The target is a DUF2140 domain-containing protein from an unclassified Lactobacillus, possibly just one domain of it: MNKKQLTVLTNQYLKQLNSKELNLNFSLSDEAQLTGSIRIFSHPLPFRLVMDVSVLSNKDLLLKPKVVSMGNLDISAQRVLELIESQVKMPRYVKVNSKRTEIVMALERVQFNKDLSFKIDSVDLNNDRIVFNGYLNK

The starting design is a 66-residue minibinder: MKEYTLSEVLKDLLENPGEEIQYEISAKQANKGALFPRMEYLKEKEGITDIREILRKVAKELEELE

Backbone model:
């Protein structure tokens, strides 16, 4: 019960990032996945993007879609990202680039708080392993 | 290198200010925490400006989920 309460509060906070009835959920396990709903012809449809993750030289995460679904529609990942760009305000640490069919997550550069920083060193989803550096000012 | 839970990472940061520390976590553990959204909630909705208070609250909440 209490575990679900924390998760619910967090997901409700993420709803501020949605326009209208969109719910976004990002997960990072065996593969990176972005799920939610976006509107087509004024109707919300569920979508799912399964993505490859790599760490760029500047330590940003690069997410490249490899599987897309939206109901039973025959739709490209680029088109889904275009819809997301038009309907959703992403968190400050997430940038959607529909022209390149990519999502970039900039954890170190996304300002949460000037006294706290995190920097990704490596992501290995096949081995269920993330290595990162953390720093908290005195 | 030891594998940490998210709660352990936050507690270790609080105990070692001014030090850059490398952590290893499970990718599945990273999903369970929803760390950044919860921290943003405490900042934006409850008006908590002290990052150390935010980290203490989130670490306690994560520990209770574990």
């Amino acid at each position: 019960m209490n575990k679900k309460q924390l998760t619910v509060l967090t997901n409700q906070y993420l709803k501020q990032l949605n326009s209208k009835e969109l719910n976004l959920n990002f997960s990072l396990s065996d593969e990176a996945q972005l799920t939610g709903s976006i509107r087509i012809f004024s109707h919300p449809l569920p979508f799912r993007l399964v993505m490859d993750v790599s760490v760029l030289s500047n330590k940003d995460l690069l997410l490249k879609p490899k599987v897309v679904s939206m109901g039973n529609l025959d739709i490209s990942a680029q088109r889904v990202l275009e819809l997301i760009e038009s309907q959703v305000k992403m968190p400050r640490y997430v940038k959607v680039n529909s022209k390149r069919t990519e999502i970039v997550m900039a954890l170190e550069r996304v300002q949460f708080n000037k006294d706290l920083s995190f920097k990704i060193d490596s992501v290995d989803l096949n081995n269920d392993r993330i290595v990162f550096n953390g720093y908290l000012n005195k | 290198m030891k594998e940490y839970t998210l709660s352990e990472v936050l507690k270790d940061l609080l105990e070692n200010p001014g030090e850059e520390i490398q952590y290893e976590i499970s990718a599945k553990q990273a999903n369970k925490g929803a760390l950044f959204p919860r921290m943003e909630y405490l900042k934006e909705k409850e008006g908590i400006t002290d990052i150390r208070e935010i980290l203490r609250k989130v670490a306690k909440e994560l520990e209770e989920l574990e």

The binder's strand lies along the target's Ile130 to Gly134, joined to it by backbone hydrogen bonds. Its three helices cover nearby hydrophobic residues, including target Phe112, Leu116, Phe118, Phe132 and Leu136. All the structures and outcomes here are computed, and none has been measured in an experiment. Each mutant is built on, and compared with, the best design so far, called the template. Substitutions always belong to the binder.

True or false: the substitutions Glu3Val, Pro37Phe, Leu42Ala and Glu44Arg are predicted to favor binding. True. Val3 now rests against target Arg129, and Phe37, in the second helix, reaches target Gln16, where the proline only grazed Tyr13 and Tyr93. Position 42 makes no lasting contact either way. The pose shifts, Arg44 lands near the like-charged target Lys89, and binder Lys43 loses its hydrogen bond to target Phe112. The added packing may outweigh those costs, though no single substitution can take the credit. This mutant becomes the template.

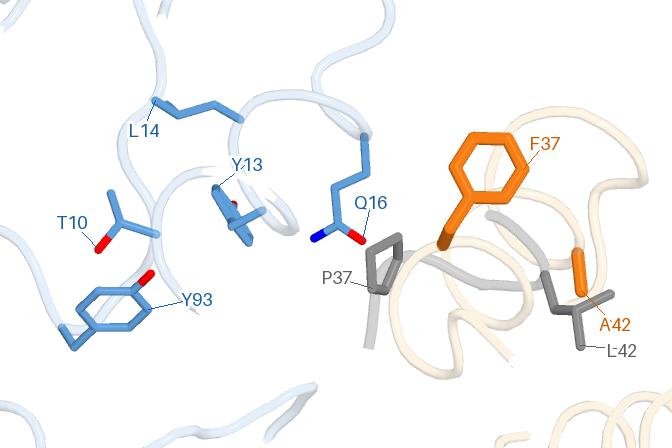
Pro37Phe and Leu42Ala near target Tyr13, Gln16 and Tyr93, with old side chains in gray, new ones in orange and target residues in blue. In every panel, a dashed line is a polar contact in that particular model; the text follows the consensus of the predictions, so the two can differ.

Is the mutant with Glu20Met, Tyr23Met, Ser26Thr and Phe36Leu worth pursuing? No, its predicted binding is far worse, and it has no reliable pose. In the template, Tyr23 on the strand lies against target Phe132, Phe36 meets target Val110 and Phe118, and Glu20 hydrogen bonds to target Asn133. Giving up both aromatic rings plausibly leaves too little hydrophobic contact.

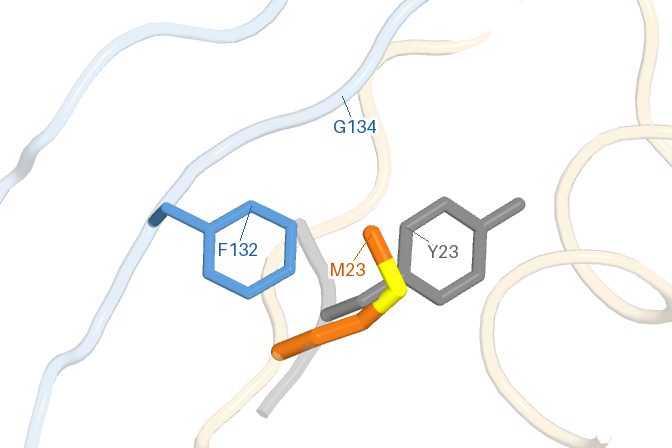
Tyr23Met beside target Phe132 and Gly134.

Are Val9Gln, Leu14Ile, Lys43Glu and Arg44Glu expected to increase affinity? No, a large decrease is expected, with no dependable placement of the binder. Reversing the charges at 43 and 44 looks sensible next to target Arg92 and Lys89. But Val9, in the first helix, normally sits on target Phe132, and a polar glutamine probably suits that ring poorly.

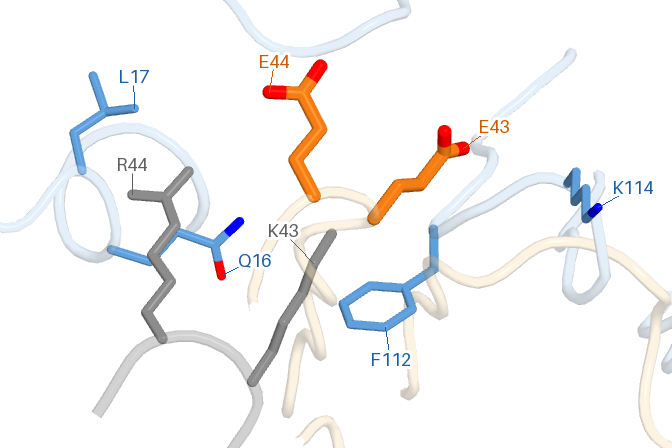
Lys43Glu and Arg44Glu, overlaid on the template's pose, near target Phe112 and Lys114.

Do Glu20Phe, Tyr23Ser, Glu24Gln and Phe37Thr improve predicted binding? No, they make it much worse, and the pose becomes uncertain. Serine cannot cover target Phe132 as Tyr23 does, and neutral glutamine cannot reproduce Glu24's salt bridge to target Arg129. The side chains that reach target Asn133 and Gln16 are replaced too, so there are several suspects.

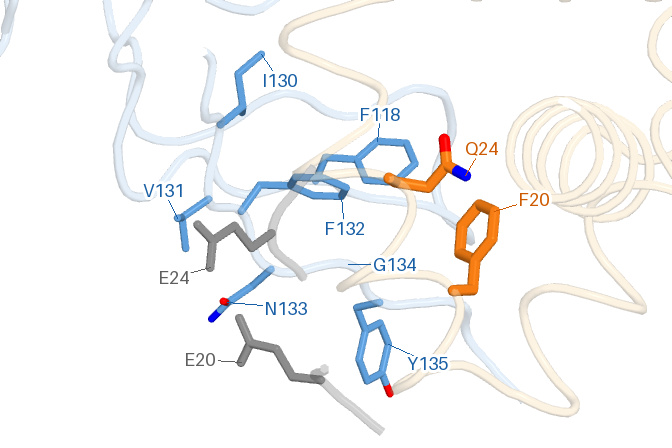
Glu20Phe and Glu24Gln, overlaid on the template's pose, along target Ile130 to Tyr135.

Is a mutant carrying Val3Gln, Gly18Arg, Ile21Ser and Ile25Lys predicted to bind worse? Yes, far worse, with no convincing pose. In the template, the backbones of Gly18, Ile21 and Ile25 bond to target Leu136, Gly134 and Ile130, respectively. Such bonds need the chain held in shape, which losing a flexible glycine and strand-favoring isoleucines may prevent. Lysine also puts a charge where Ile25 nestles against target Ile130 and Phe132.

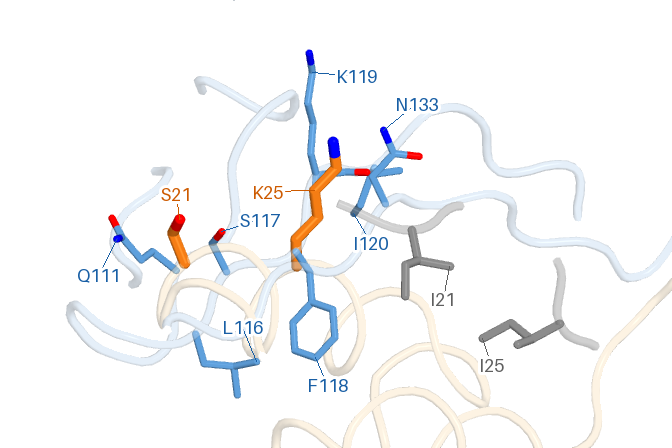
Ile25Lys and Ile21Ser, overlaid on the template's pose, with target Phe118, Ile120 and Asn133.

Is the Leu13Val, Ile25Tyr, Ala27Tyr and Asn31Thr mutant a weaker predicted binder than the template? Yes, much weaker, and its position is unresolved. Valine shortens the first-helix side chain that reaches target Phe118, Gly134 and Tyr135. The tyrosines add bulk where Ile25 and Ala27 already fit against target Ile130, so both a gap and crowding are possible.

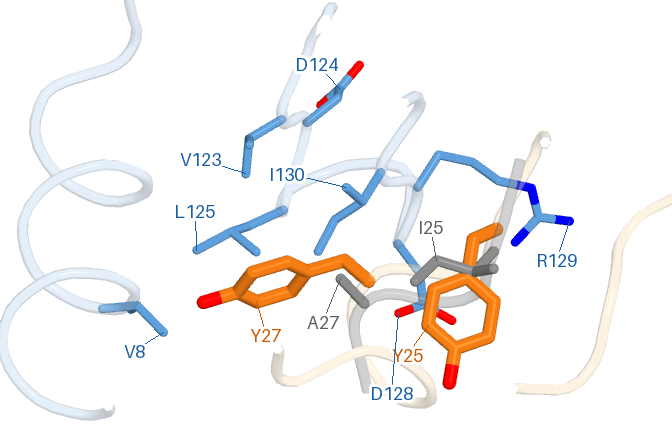
Ala27Tyr and Ile25Tyr, overlaid on the template's pose, near target Asp128 and Ile130.

True or false: Val9Trp, Ile21Ala, Gln22His and Lys28Asn should favor binding in the prediction. False; they strongly disfavor it, leaving no trustworthy pose. Tryptophan is hydrophobic but may be too large for Val9's place on target Phe132. Gln22's hydrogen bond to target Asn133 and Lys28's packing against target Asp128 are also at stake.

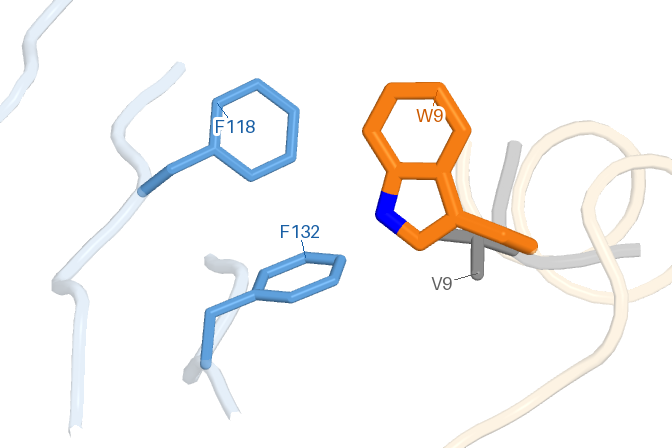
Val9Trp, overlaid on the template's pose, beside target Phe118 and Phe132.

Is the combination of Glu20Asp, Phe36Val, Arg44Met and Ile51Ala worth pursuing? No, it is predicted to bind worse. Asp20 keeps the hydrogen bond to target Asn133 and gains a salt bridge to Arg109, while Met44 removes the like-charge pairing with Lys89. But Val36 loses hold of target Val110 and Phe118. In the third helix, Ala51 meets only target Asp115, where isoleucine covered Phe112, Asn113, Leu116 and Leu136. Better charge matching apparently cannot make up for the lost packing.

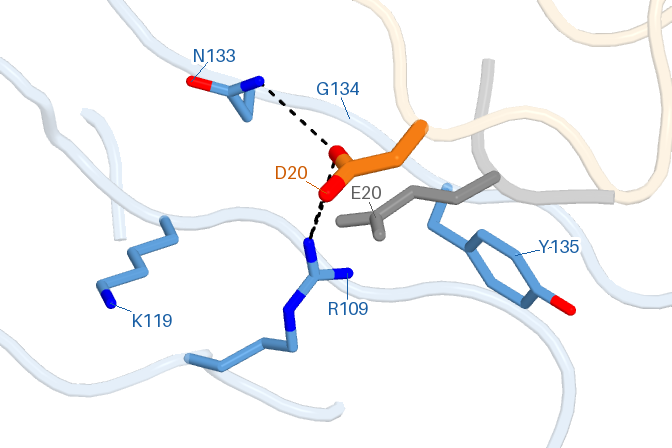
Glu20Asp with target Arg109, Lys119 and Asn133.

Should we expect higher affinity from Leu13Lys, Glu20Tyr, Phe36Asp and Ile51Arg? No, a steep drop is expected, and no reliable complex emerges. Leu13, Phe36 and Ile51 all face the target's hydrophobic patch around Leu116 and Phe118. Burying charges there would mean stripping away their water, which is probably too costly.

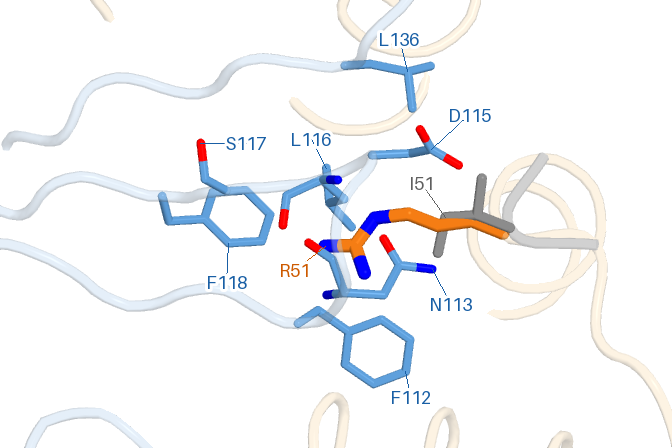
Ile51Arg, overlaid on the template's pose, among target Phe112, Asp115, Leu116 and Leu136.

Does combining Val9Thr, Leu14Val, Glu19Gln and Ile51Val improve modelled binding? No, it makes it far worse. Thr9 only brushes target Phe132, and Val51 keeps just Leu116 of isoleucine's target partners. Positions 14 and 19 remain marginal contacts. Binder Met1 picks up target Val131, but Val3 loses Arg129 and Ile25 loses Ile130. Individually mild changes seem to add up to a looser interface.

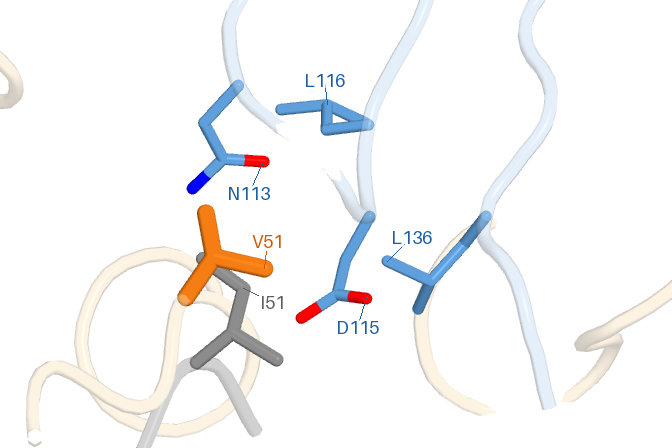
Ile51Val, with the template overlaid on the new pose, near target Leu116 and Leu136.

Will the Leu13Ile, Leu35Phe, Phe36Asn and Arg52Asn mutant bind worse in the prediction? Yes, worse. Ile13 still reaches target Phe118 and Gly134, trading Tyr135 for Leu136, and Phe35 finds target Val8. However, Asn36 has no stable partner, and Asn52 lacks the arginine's hydrogen bonds to the backbone of target Asn137 and Lys138. Binder Met39, Glu40 and Ile51 all come off target Phe112, a likely part of the cost.

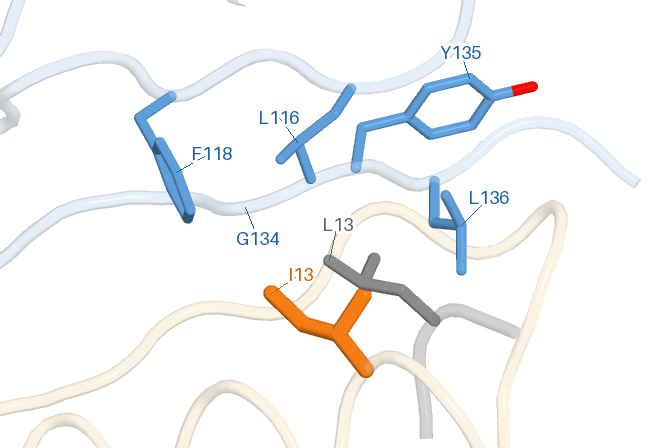
Leu13Ile near target Phe118, Gly134, Tyr135 and Leu136.

Do Val3Leu, Leu14Lys, Arg52Leu and Ile54Glu leave predicted binding weaker than the template's? Yes, far weaker, with no settled pose. Leucine's side chain cannot make Arg52's hydrogen bonds to the end of the target chain. Lys14 and Glu54 also put charges at positions bordering target Leu136 and Phe112, which may be unwelcome even where contact is light.

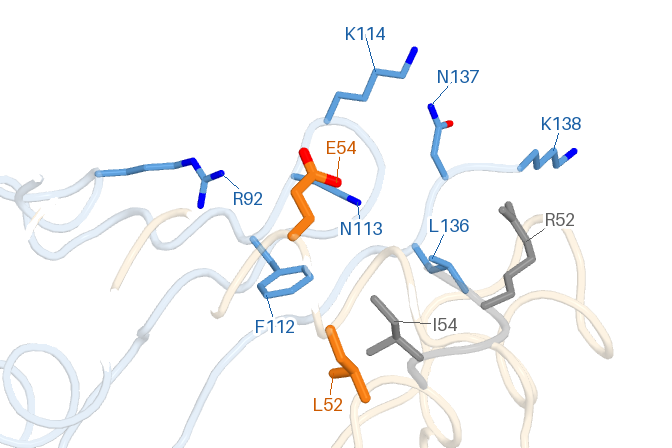
Arg52Leu and Ile54Glu, overlaid on the template's pose, near target Phe112, Asn137 and Lys138.

True or false: Glu20Asp, Ile21Val, Asn31Glu and Ile51Arg would favor modelled binding. False; they would disfavor it. Asp20 and Val21 preserve the hydrogen bonds to target Asn133 and Gly134, while Glu31 makes no lasting contact. Arg51 forms a salt bridge with target Asp115 but abandons Phe112, Leu116 and Leu136. The pose shifts, adding some contacts while binder Phe36 loses target Phe118 and Ile25 loses Ile130. An exposed salt bridge seems a poor exchange for hydrophobic cover.

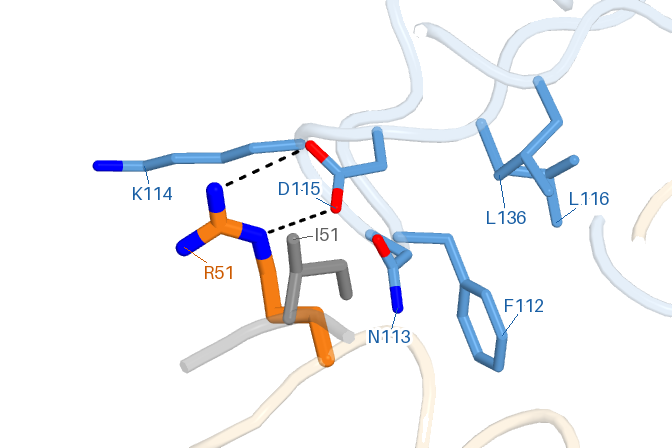
Ile51Arg beside target Asn113, Lys114 and Asp115.

Is a mutant with Glu19Gln, Glu20Arg, Phe36Leu and Ile54Arg worth taking further? No, its computed binding is far worse and its pose unreliable. Arg20 brings a positive charge toward target Arg109 and Lys119, which may repel it. Position 36 again loses the ring that meets target Phe118, and position 54 takes a charge beside target Phe112.

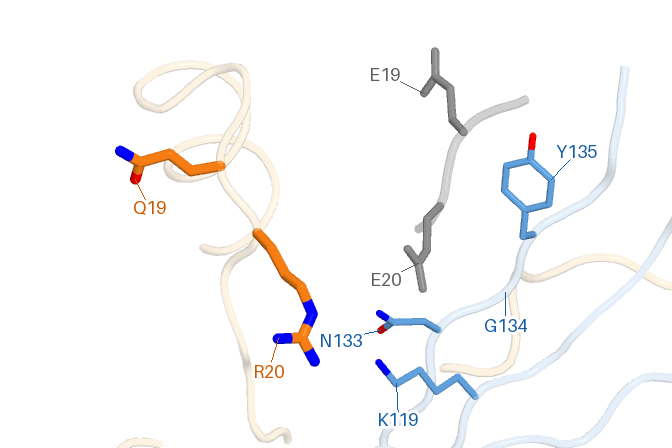
Glu20Arg and Glu19Gln, overlaid on the template's pose, near target Lys119, Asn133 and Tyr135.

Are Tyr23Lys, Ala27Tyr, Glu40Met and Ile51Leu expected to raise affinity? No, a large fall is expected. Met40 and Leu51 keep their predecessors' target partners, and Tyr27 adds target Lys3, Lys4 and Leu28, though it leaves Ile130. Lys23 retains the backbone bond to target Phe132 but no longer packs against it, and binder Ser26 loses its bond to target Asp128. The pairing alone seems insufficient without the side chains that support it.

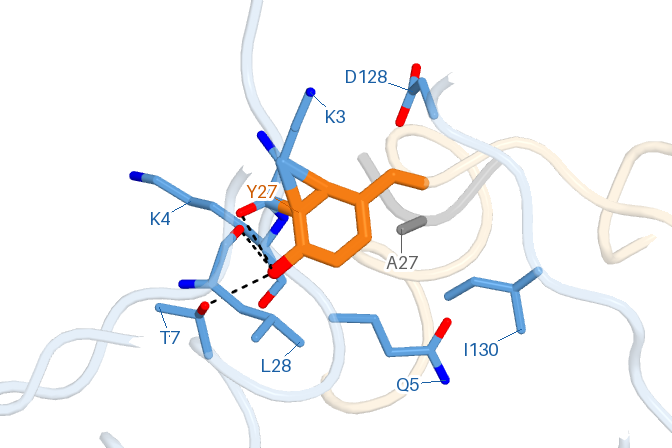
Ala27Tyr, with the template overlaid on the new pose, near target Lys3, Lys4, Leu28 and Asp128.

Does the set Leu14Phe, Ile21Val, Ala27Met and Arg44Phe improve predicted binding? No, it makes it much worse. Phe14 settles on target Leu136, Val21 keeps its backbone bond, Met27 adds target Lys3, Ser29 and Leu125, and Phe44 finds no partner. Binder Ser26 again loses target Asp128, Phe36 loses Phe118, and Asp50 approaches the like-charged Asp115. Bulk at 27 may disturb the fit, but the contacts do not fully explain so large a drop.

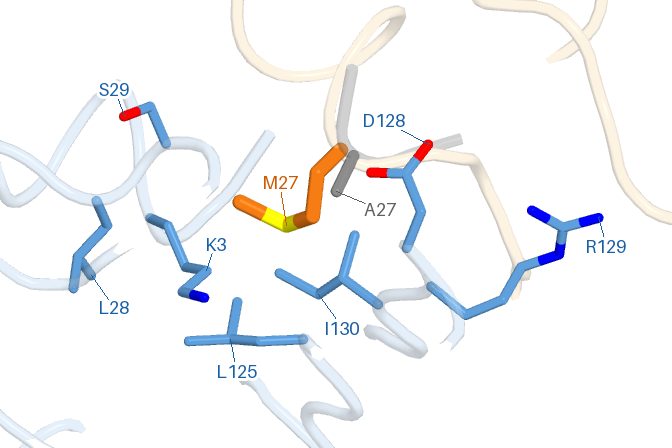
Ala27Met, with the template overlaid on the new pose, near target Lys3, Ser29, Leu125 and Asp128.

Is the Glu20Asn, Ser26Thr, Arg38Pro and Glu40Ala mutant predicted to bind worse? No, better. Where Arg38 had no lasting contact, Pro38 packs against Leu9, Thr10 and Tyr13 on a target helix. Asn20 keeps the hydrogen bond to target Asn133, Ala40 stays on Phe112, and Thr26 packs against Asp128 in place of serine's hydrogen bond. As the pose shifts, binder Ala27 and Asn31 engage target Leu28, although Val3 leaves Arg129 and Ala27 loosens its hold on Asp128. The new helix contact is a plausible contributor, but nothing isolates it. This mutant becomes the template.

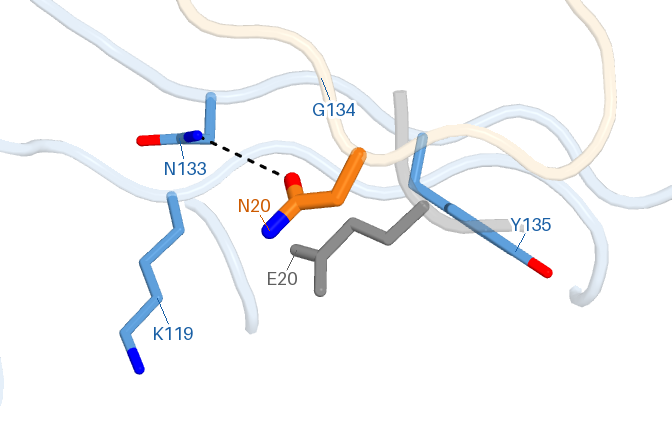
Glu20Asn near target Lys119, Asn133 and Tyr135.

That mutant is the best design overall, with a confidently modelled interface and far better predicted binding than the start. It carries Glu3Val, Glu20Asn, Ser26Thr, Pro37Phe, Arg38Pro, Glu40Ala, Leu42Ala and Glu44Arg: MKVYTLSEVLKDLLENPGENIQYEITAKQANKGALFFPMAYAKRKEGITDIREILRKVAKELEELE

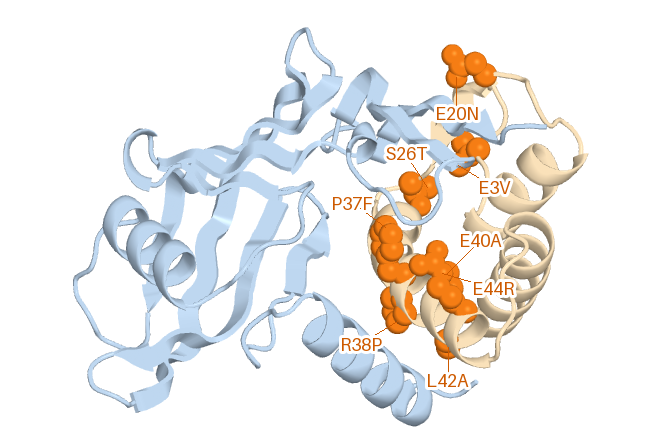
The final complex, with the target in pale blue, the binder in pale orange and side chains that differ from the start as orange spheres.

What does this target want from a binder? Since substitutions always came in groups, the preferences at single positions are inferences. The predictions favor a strand paired with target Ile130 to Gly134, with binder Val9, Tyr23 and Ile25 covering target Phe132. They favor well-fitted hydrophobic side chains over target Phe112, Leu116, Phe118 and Leu136, supplied by Leu13, Phe36, Ile51 and Leu55. In the best design, binder Phe37, Pro38, Tyr41 and Ala42 extend that packing to the target helix at Leu9 and Tyr13.

Around the rim, the predictions favor a hydrogen-bonding side chain such as asparagine at binder position 20, Glu24 opposite target Arg129, and Arg52 reaching the target's terminal backbone. They disfavor charged, polar or smaller replacements in the hydrophobic center, and anything bulky at binder positions 9 and 27. A new salt bridge or extra peripheral contact is not expected to repay the loss of that central packing.